# An antibody Fv against the hydrogenase maturation factor HypA

## The covered surface

The binder covered a largely helical face of HypA, where phenylalanine, isoleucine and methionine side chains formed a hydrophobic patch bordered by acidic residues. All structures were modeled, so every binding effect described here is a prediction and not a measurement.

Target sequence: MLINESTVMHEMSIAQNIMDLCLEEGKKAKAEKIIKINIRIGRLTGIVSDSLTFCFDIMKEGTIADNAEMMIITNPVRLRCKKCETEYVVDDLPWMCANCDSLRYSIISGNEFYIESIELE

Starting Fv: VH: QVQLVESGPALVKPTQTLTLTCSFSGFSLSKKYLMFSWIRQPPGKALEWLALIALRNSKRYSSSLKTRLTISKDTSKSQVVLTMTNMDPVDTATYYCARVLFDADDGSWALDLWGRGTLVTVSS VL: QPVLTQPPSASGTPGQRVTISCSGSSSNIGAVGVSWYQQVPGTAPKLLIYGNNNRASGVPDRFSGSKSATSASLAISGLQSEDEADYYCAASDRSSWFSVVFGGGTKLTVL

A model of the two together, with the target as the first chain:
């Protein structure tokens, strides 16, 4: 229940946090406009890109981000096999090692969420 | 006086396109989270949501009716417009326009103001 | 199966407390929350409760809302004859914010 225990982390709250961060960076750089916001989201976060984009679109009006384009890239789930140490990417369950078919793993990536870059003008 | 008024009533033949206009008045359009929605209710049946439009032109449609619906706005005329293609007798209903009010502080929202509704009848 | 399930009817006598349930899922009620609408026959719906438990302006204190991870409840205490109406829950879904679904409605009869 990692994501659902934090109902305040739903896409509306996430969009507001992104907006606040982008506007603060724009102020620091004395930018007139924010052009593009590049976001990386891990598949295990459960963040829904369509909902996030909709929330951002309604929030950006009247700010320096008014015409900004939000670009979202979803990062895959990457695992390390506990049996043979092979690193592999998975899509759907069951998550099995690509080399030895073990079901024992540790998670390398897939839980991350961050702003990769902001393009200013 | 804050209000929403749907056009009509209307009588439409099967296969024709329905166009409904919602005229709104008495509130500021400068509120940036303001959205409008269309809902219908067949006689004696439950409410069915159709579409939503935000003032920034972001739109949502009922998944089952998406291919038949278009929502648009004309802020210069204080109007929201719904178009529904290929009308059928099962589409006979009261159609409502509603305002969506969003509270940015807690993320809550609802259909807080409804028009009186307009009857659309599709002949057999 | 409807996305939001309400009992088709409910009843009570004046002065009693009645509850109306709305069963959904974690992606709608659990993630987004619920609003409640009252419709007196022959009239447009009106907002009662938004954000799960907030009363709309002019709604008496005897109306209250609550929710759990997959369901919501509207409670009416001190039931009055004018409370006889249809009651609808509505929610959005986390997969598509501001897409709306209504429950099937509950006809409340005051005996």
């Amino acid at each position: 229940m990692l994501i659902n225990e934090s109902t305040v982390m739903h896409e509306m709250s996430i969009a507001q946090n992104i907006m606040d961060l982008c506007l603060e960076e724009g102020k620091k750089a004395k930018a007139e406009k924010i052009i593009k916001i590049n976001i990386r989201i891990g598949r295990l976060t459960g963040i829904v890109s369509d909902s996030l984009t909709f929330c951002f679109d309604i929030m950006k009006e009247g700010t320096i981000a008014d015409n900004a384009e939000m670009m979202i890239i979803t990062n895959p789930v990457r695992l390390r096999c506990k049996k043979c140490e092979t690193e592999y990417v998975v899509d759907d369950l069951p998550w099995m090692c690509a080399n030895c078919d073990s079901l024992r793993y540790s998670i390398i990536s897939g839980n991350e969420f961050y702003i990769e870059s902001i393009e200013l003008e | 006086q804050v209000q929403l008024v749907e056009s009509g009533p209307a009588l439409v033949k099967p296969t024709q396109t329905l166009t409904l206009t919602c005229s709104f008045s008495g509130f500021s359009l400068s509120k940036k989270y303001l959205m409008f929605s269309w809902i219908r209710q067949p006689p004696g049946k439950a409410l069915e949501w159709l579409a939503l439009i935000a003032l920034r032109n972001s739109k949502r449609y009922s998944s089952s009716l998406k291919t038949r619906l278009t929502i648009s706005k004309d802020t210069s005329k204080s109007q929201v417009v719904l178009t529904m293609t290929n009308m059928d007798p099962v589409d006979t209903a009261t159609y409502y326009c509603a305002r969506v009010l969003f509270d940015a502080d807690d993320g809550s929202w609802a259909l807080d103001l409804w028009g009186r509704g307009t009857l659309v009848t599709v002949s057999s | 199966q409807p996305v939001l399930t309400q009992p088709p009817s409910a009843s009570g006598t004046p002065g009693q407390r009645v509850t109306i349930s709305c069963s959904g899922s974690s992606s709608n009620i659990g993630a987004v929350g619920v609003s409640w609408y009252q419709q007196v026959p022959g009239t447009a719906p009106k907002l009662l409760i938004y954000g799960n438990n907030n009363r709309a302006s002019g709604v008496p204190d005897r109306f209250s809302g609550s929710k759990s991870a997959t369901s919501a409840s509207l409670a009416i205490s001190g039931l009055q004859s004018e409370d006889e109406a249809d009651y609808y829950c509505a929610a959005s879904d986390r997969s598509s914010w501001f897409s709306v679904v209504f429950g099937g409605g509950t006809k409340l009869t005051v005996l």

Residues were numbered sequentially along each chain. At the start, heavy-chain Y33 and F102 and light-chain F98 together covered target M12, F54, I58 and M59. Heavy-chain R56, heavy-chain R60 and light-chain R94 formed salt bridges with target D66, D50 and E11, respectively. Each mutant was built on, and compared with, the incumbent, meaning the best design up to that point.

## The hydrophobic patch and its borders

Heavy-chain K32I/R60E with light-chain S95F gave a decline in predicted affinity from the starting design. Heavy-chain R60 had paired with target D50 and rested against F54, so a glutamate there plausibly replaced attraction with repulsion. Heavy-chain K32 had only grazed the target, while light-chain S95 had hydrogen-bonded through its backbone to target S51. The mutant could not be placed reliably, and the starting design remained the incumbent.

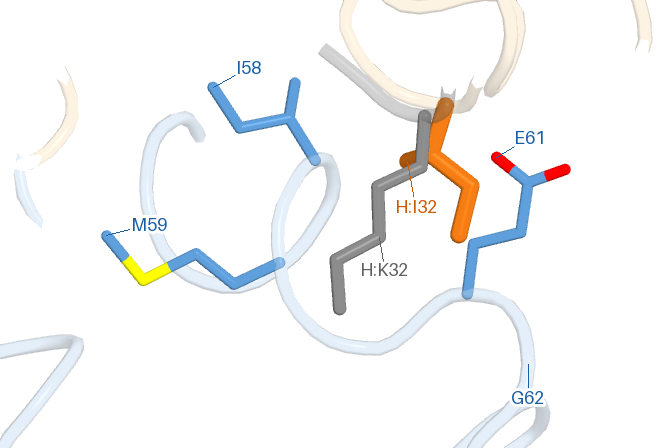
Heavy-chain K32I is overlaid on the earlier pose, with the old side chain gray, the new one orange, and target I58, M59, E61 and G62 blue. Each close-up shows one of several predicted models, with close polar atoms joined by dashes; the text follows the consensus of the predictions, so the two can differ.

Heavy-chain F102Y/G107N with light-chain W97V appeared to improve modeled binding. Heavy-chain N107 gained a hydrogen bond and packing with target H10, where glycine had offered no side chain, and heavy-chain Y102 stayed against target M12. Light-chain V97 gave up the tryptophan's contacts with target E11 and C55 but held on to S51. Heavy-chain Y33 also reached target M12. The new polar contact may have helped, although no mutation was tested alone. All three were carried forward.

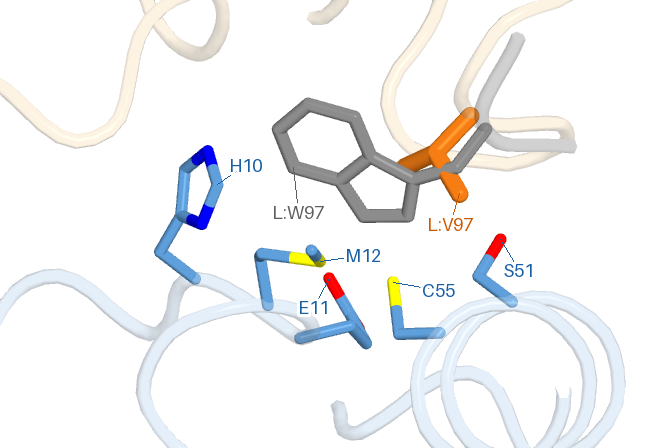
Light-chain W97V is shown beside target H10, E11, M12, S51 and C55.

Modeling suggested that, upon heavy-chain M35R/S58D, the binder lost much of its affinity. Both original residues had touched target F54, the methionine only lightly. No dependable pose emerged, but the arginine may have been hard to accommodate beside a hydrophobic ring, and the aspartate may have been repelled by the acidic border. Neither was kept.

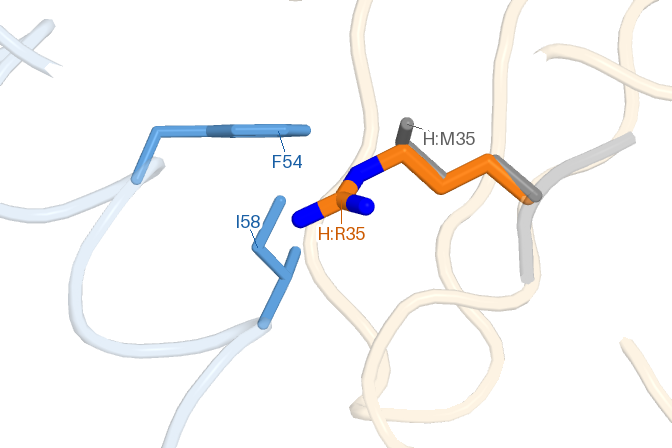
Heavy-chain M35R is overlaid on the earlier pose near target F54 and I58.

Predicted affinity for heavy-chain Y33W with light-chain F98M fell below the incumbent's. The tryptophan kept the tyrosine's hydrophobic partners and added target C55, but lost a hydrogen bond to Q16. The methionine still met target M12 and F54 but no longer reached I58, suggesting that an aromatic ring spanned the patch better. New contacts from heavy-chain K32 to the target M59 backbone and from heavy-chain A54 to target I58 apparently did not compensate, and the incumbent stood.

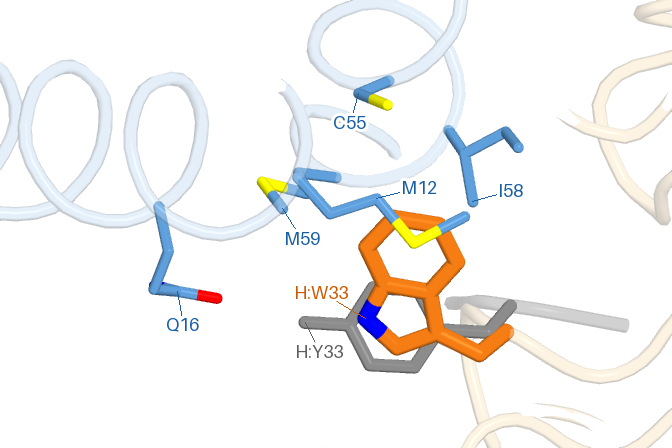
Heavy-chain Y33W is shown among target M12, Q16, C55, I58 and M59.

## CDR-H2 and CDR-L3 around target S51 and F54

Heavy-chain L55N/K59F/R60F appeared to impair modeled binding severely and was discarded. In this loop, L55 had made no lasting contact and K59 had only brushed target F54, whereas R60 had supplied a salt bridge to target D50. Phenylalanine could not replace that charge, which was a plausible cause, although the mutant gave no trustworthy pose to confirm it.

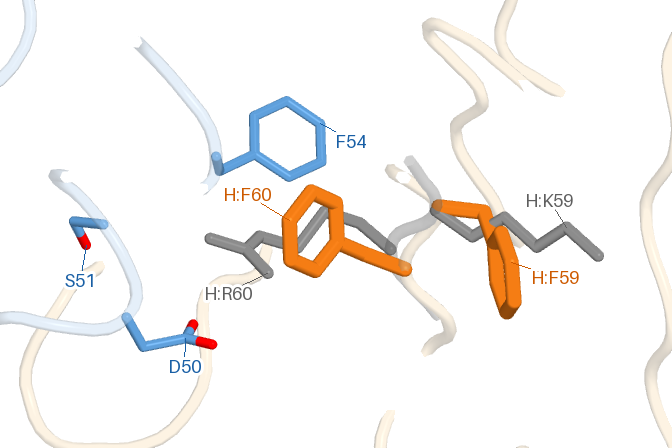
Heavy-chain K59F/R60F is overlaid on the earlier pose beside target D50, S51 and F54.

Modeling suggested a large loss of affinity upon heavy-chain A54R with light-chain V97P/F98S, so these were also dropped. Heavy-chain A54 had sat just within reach of target I58, perhaps leaving little room for arginine. In the light chain, serine removed the ring that had covered target M12, F54 and I58, and proline may have disturbed the backbone hydrogen bond to target S51. The binding geometry was unresolved, and any of the three could have been responsible.

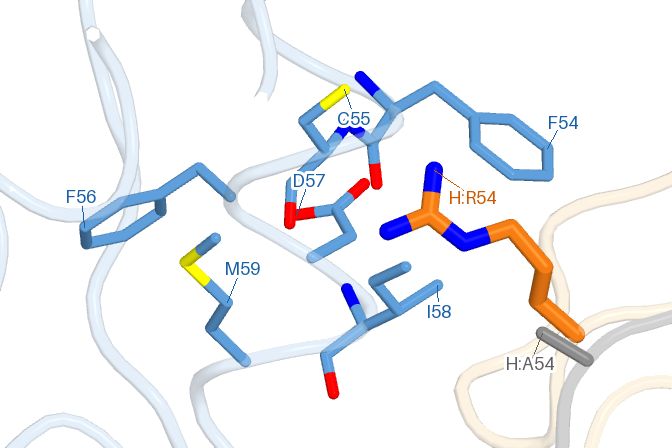
Heavy-chain A54R is overlaid on the earlier pose against target residues F54 through M59.

Light-chain S95E brought an improvement in predicted affinity over the incumbent. The serine's backbone hydrogen bond to target S51 gave way to packing between the glutamate and target V48. Because this mutation came alone, the gain could be assigned to it. No salt bridge appeared, so the longer side chain may have mattered more than its charge. This mutant became the incumbent.

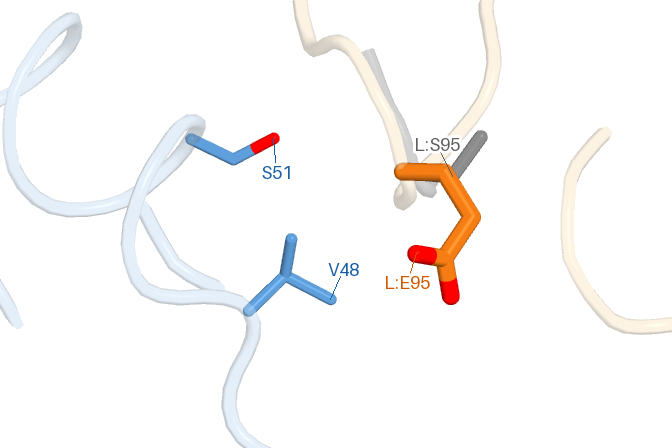
Light-chain S95E is shown with target V48 and S51.

Heavy-chain Y33F/S58Y with light-chain A31G appeared to weaken computed binding greatly and was not retained. Heavy-chain Y33 had lain against target M12, I58 and M59, and light-chain A31 had skimmed target H10. Their replacements removed only a hydroxyl and a methyl group, whereas tyrosine at heavy-chain position 58 added considerable bulk beside target F54. Crowding was possible, but without a settled pose the contacts could not explain the loss.

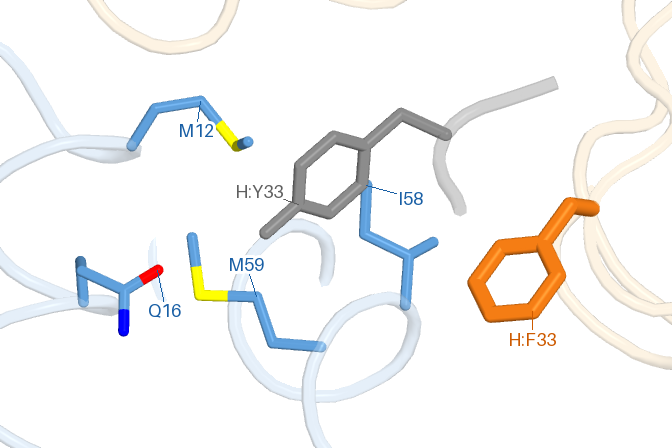
Heavy-chain Y33F is overlaid on the earlier pose near target M12, Q16, I58 and M59.

Modeling suggested that, upon light-chain S96I/V97P, affinity dropped sharply. Both original residues had used their backbones to hydrogen-bond with target S51. Proline, which lacks an amide hydrogen and restricts backbone shape, may have disrupted that arrangement. As with the earlier mutant carrying this proline, no reliable placement was found, though the isoleucine could also have contributed. The incumbent was unchanged.

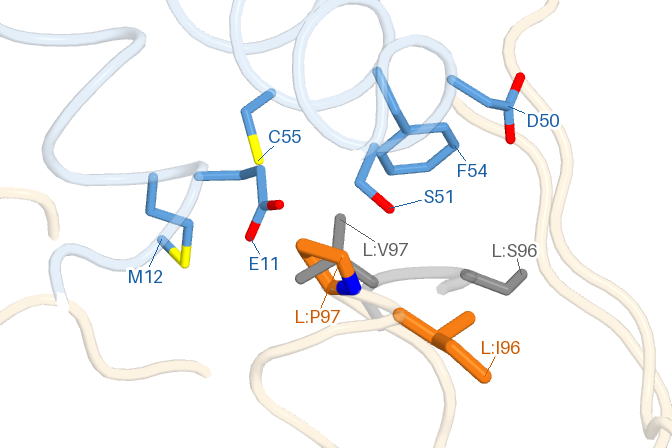
Light-chain S96I/V97P is shown with target E11, M12, D50, S51, F54 and C55.

## CDR-H2 along the acidic border

Predicted affinity rose above the incumbent's with heavy-chain S58R and light-chain G33D, and both were adopted. The arginine kept the contact with target F54 and added salt bridges to D50 and D57, while light-chain position 33 had no stable contact before or after. The pose also shifted. Heavy-chain A54 settled against target F54, and heavy-chain L55 against target I58 and E61. Meanwhile heavy-chain Y33 left target M12 and M59, and heavy-chain R56 lost its packing with target E61. The new salt bridges were the likeliest explanation, but the arginine was not tested alone.

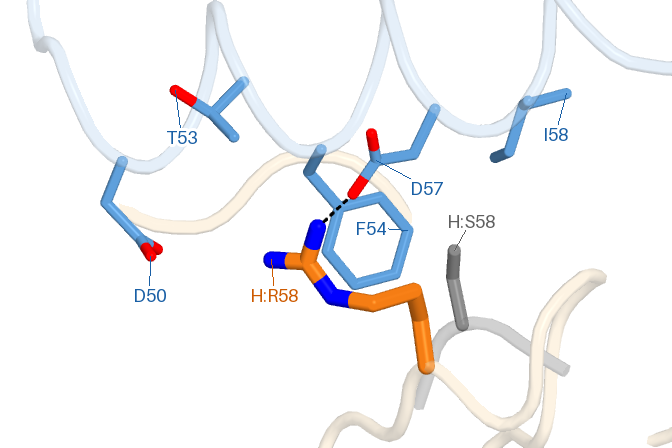
Heavy-chain S58R is shown with target D50, T53, F54, D57 and I58.

Heavy-chain L55S/R60Q/A104Q appeared to impair modeled binding markedly and was rejected. The serine kept only a trace of the leucine's contact with target I58 and E61. Heavy-chain Q60 still leaned on target F54 but lost the D50 salt bridge, and heavy-chain Q104 lost the alanine's faint contact with target Q16. The backbone hydrogen bond from light-chain V97 to target S51 also disappeared. Reduced packing and charge pairing probably both contributed.

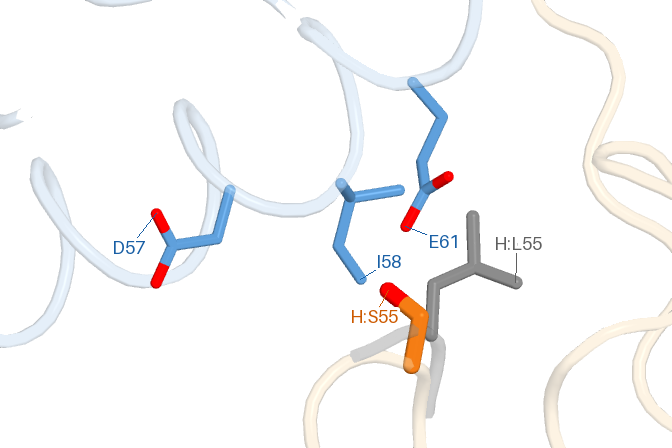
Heavy-chain L55S is shown beside target D57, I58 and E61.

Modeling suggested that heavy-chain R58L/R60K with light-chain S96Q cost the binder a great deal of affinity. Leucine could not reproduce the salt bridges to target D50 and D57. Lysine kept the positive charge but lacked arginine's flat guanidinium group, which may have suited target F54. Light-chain S96 had by then made only marginal contact with target S51. The mutant's pose was uncertain, and the incumbent stayed.

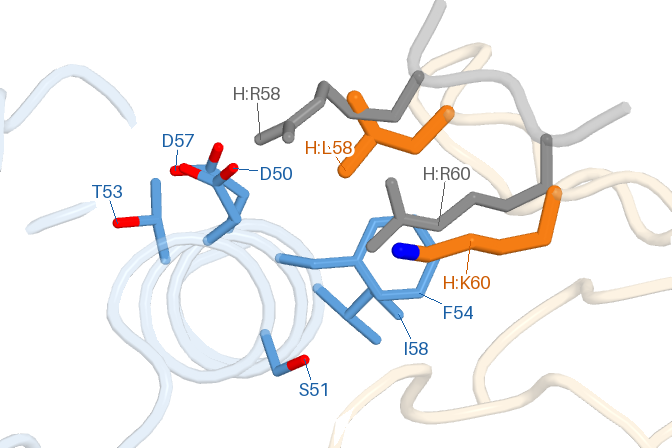
Heavy-chain R58L/R60K is shown near target D50, F54, D57 and I58.

Heavy-chain L55A/K59F/A104N showed a steep decline in predicted affinity and was set aside. The alanine still reached target I58 but not E61, the phenylalanine merely grazed target F54, and the asparagine found no steady partner. Elsewhere, heavy-chain R56 lost a salt bridge to target E61, heavy-chain Y102 left target I58, and heavy-chain N107 lost a hydrogen bond to target Q16. These losses seemed to outweigh added packing by heavy-chain Y33 and R58, so the leucine may have helped to hold the pose.

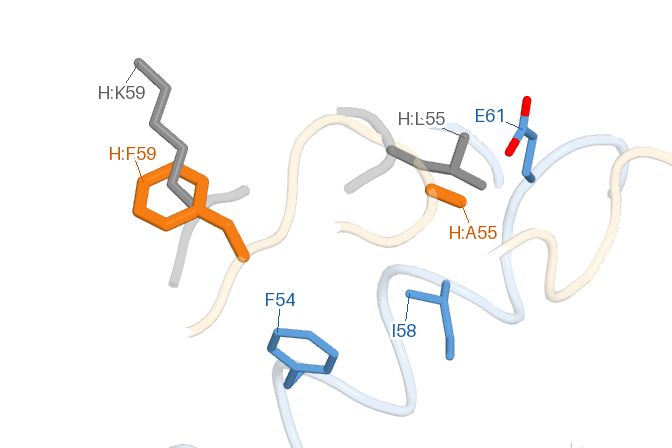
Heavy-chain L55A/K59F is shown with target F54, I58 and E61.

Heavy-chain K31Q/K59I with light-chain F98S appeared to damage computed binding badly and was not kept. Heavy-chain K31 had hydrogen-bonded to the backbone of target M59 and E61, while heavy-chain K59 had scarcely met target F54. Serine again removed the light-chain ring from the hydrophobic patch, a plausible cause that could not be checked because no credible pose was obtained.

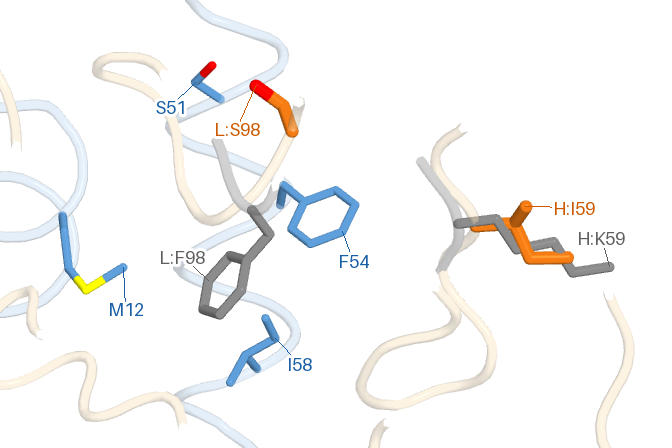
Light-chain F98S and heavy-chain K59I are overlaid on the earlier pose near target M12, S51, F54 and I58.

## The whole interface

The best design carried heavy-chain S58R/F102Y/G107N and light-chain G33D/S95E/W97V. Its predicted binding was far better than that of the starting Fv, and its interface was modeled with moderate confidence.

Final Fv: VH: QVQLVESGPALVKPTQTLTLTCSFSGFSLSKKYLMFSWIRQPPGKALEWLALIALRNRKRYSSSLKTRLTISKDTSKSQVVLTMTNMDPVDTATYYCARVLYDADDNSWALDLWGRGTLVTVSS VL: QPVLTQPPSASGTPGQRVTISCSGSSSNIGAVDVSWYQQVPGTAPKLLIYGNNNRASGVPDRFSGSKSATSASLAISGLQSEDEADYYCAASDRESVFSVVFGGGTKLTVL

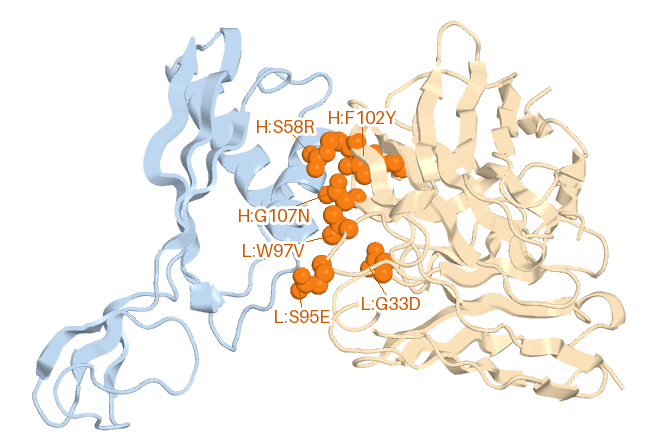
The final complex is shown with the target pale blue, the binder pale orange, and side chains that differ from the start as orange spheres.

The predictions favored hydrophobic cover at the center and arginines along the acidic border. Light-chain F98 spanned target M12, F54 and I58, supported by light-chain V97 and heavy-chain A54, L55 and Y102. Heavy-chain R56, R58 and R60 together engaged target D50, D57, E61 and D66, and light-chain R94 paired with target E11. Hydrogen bonds came from heavy-chain K31 and N107 and from the CDR-L3 backbone at target S51, and glutamate was preferred to serine at light-chain position 95.

The predictions disfavored mutants that replaced heavy-chain R60, shortened heavy-chain L55, removed the ring of light-chain F98, put proline at light-chain position 97, or put aspartate, tyrosine or leucine at heavy-chain position 58. Each of those changes came with other mutations, so their individual costs remained uncertain.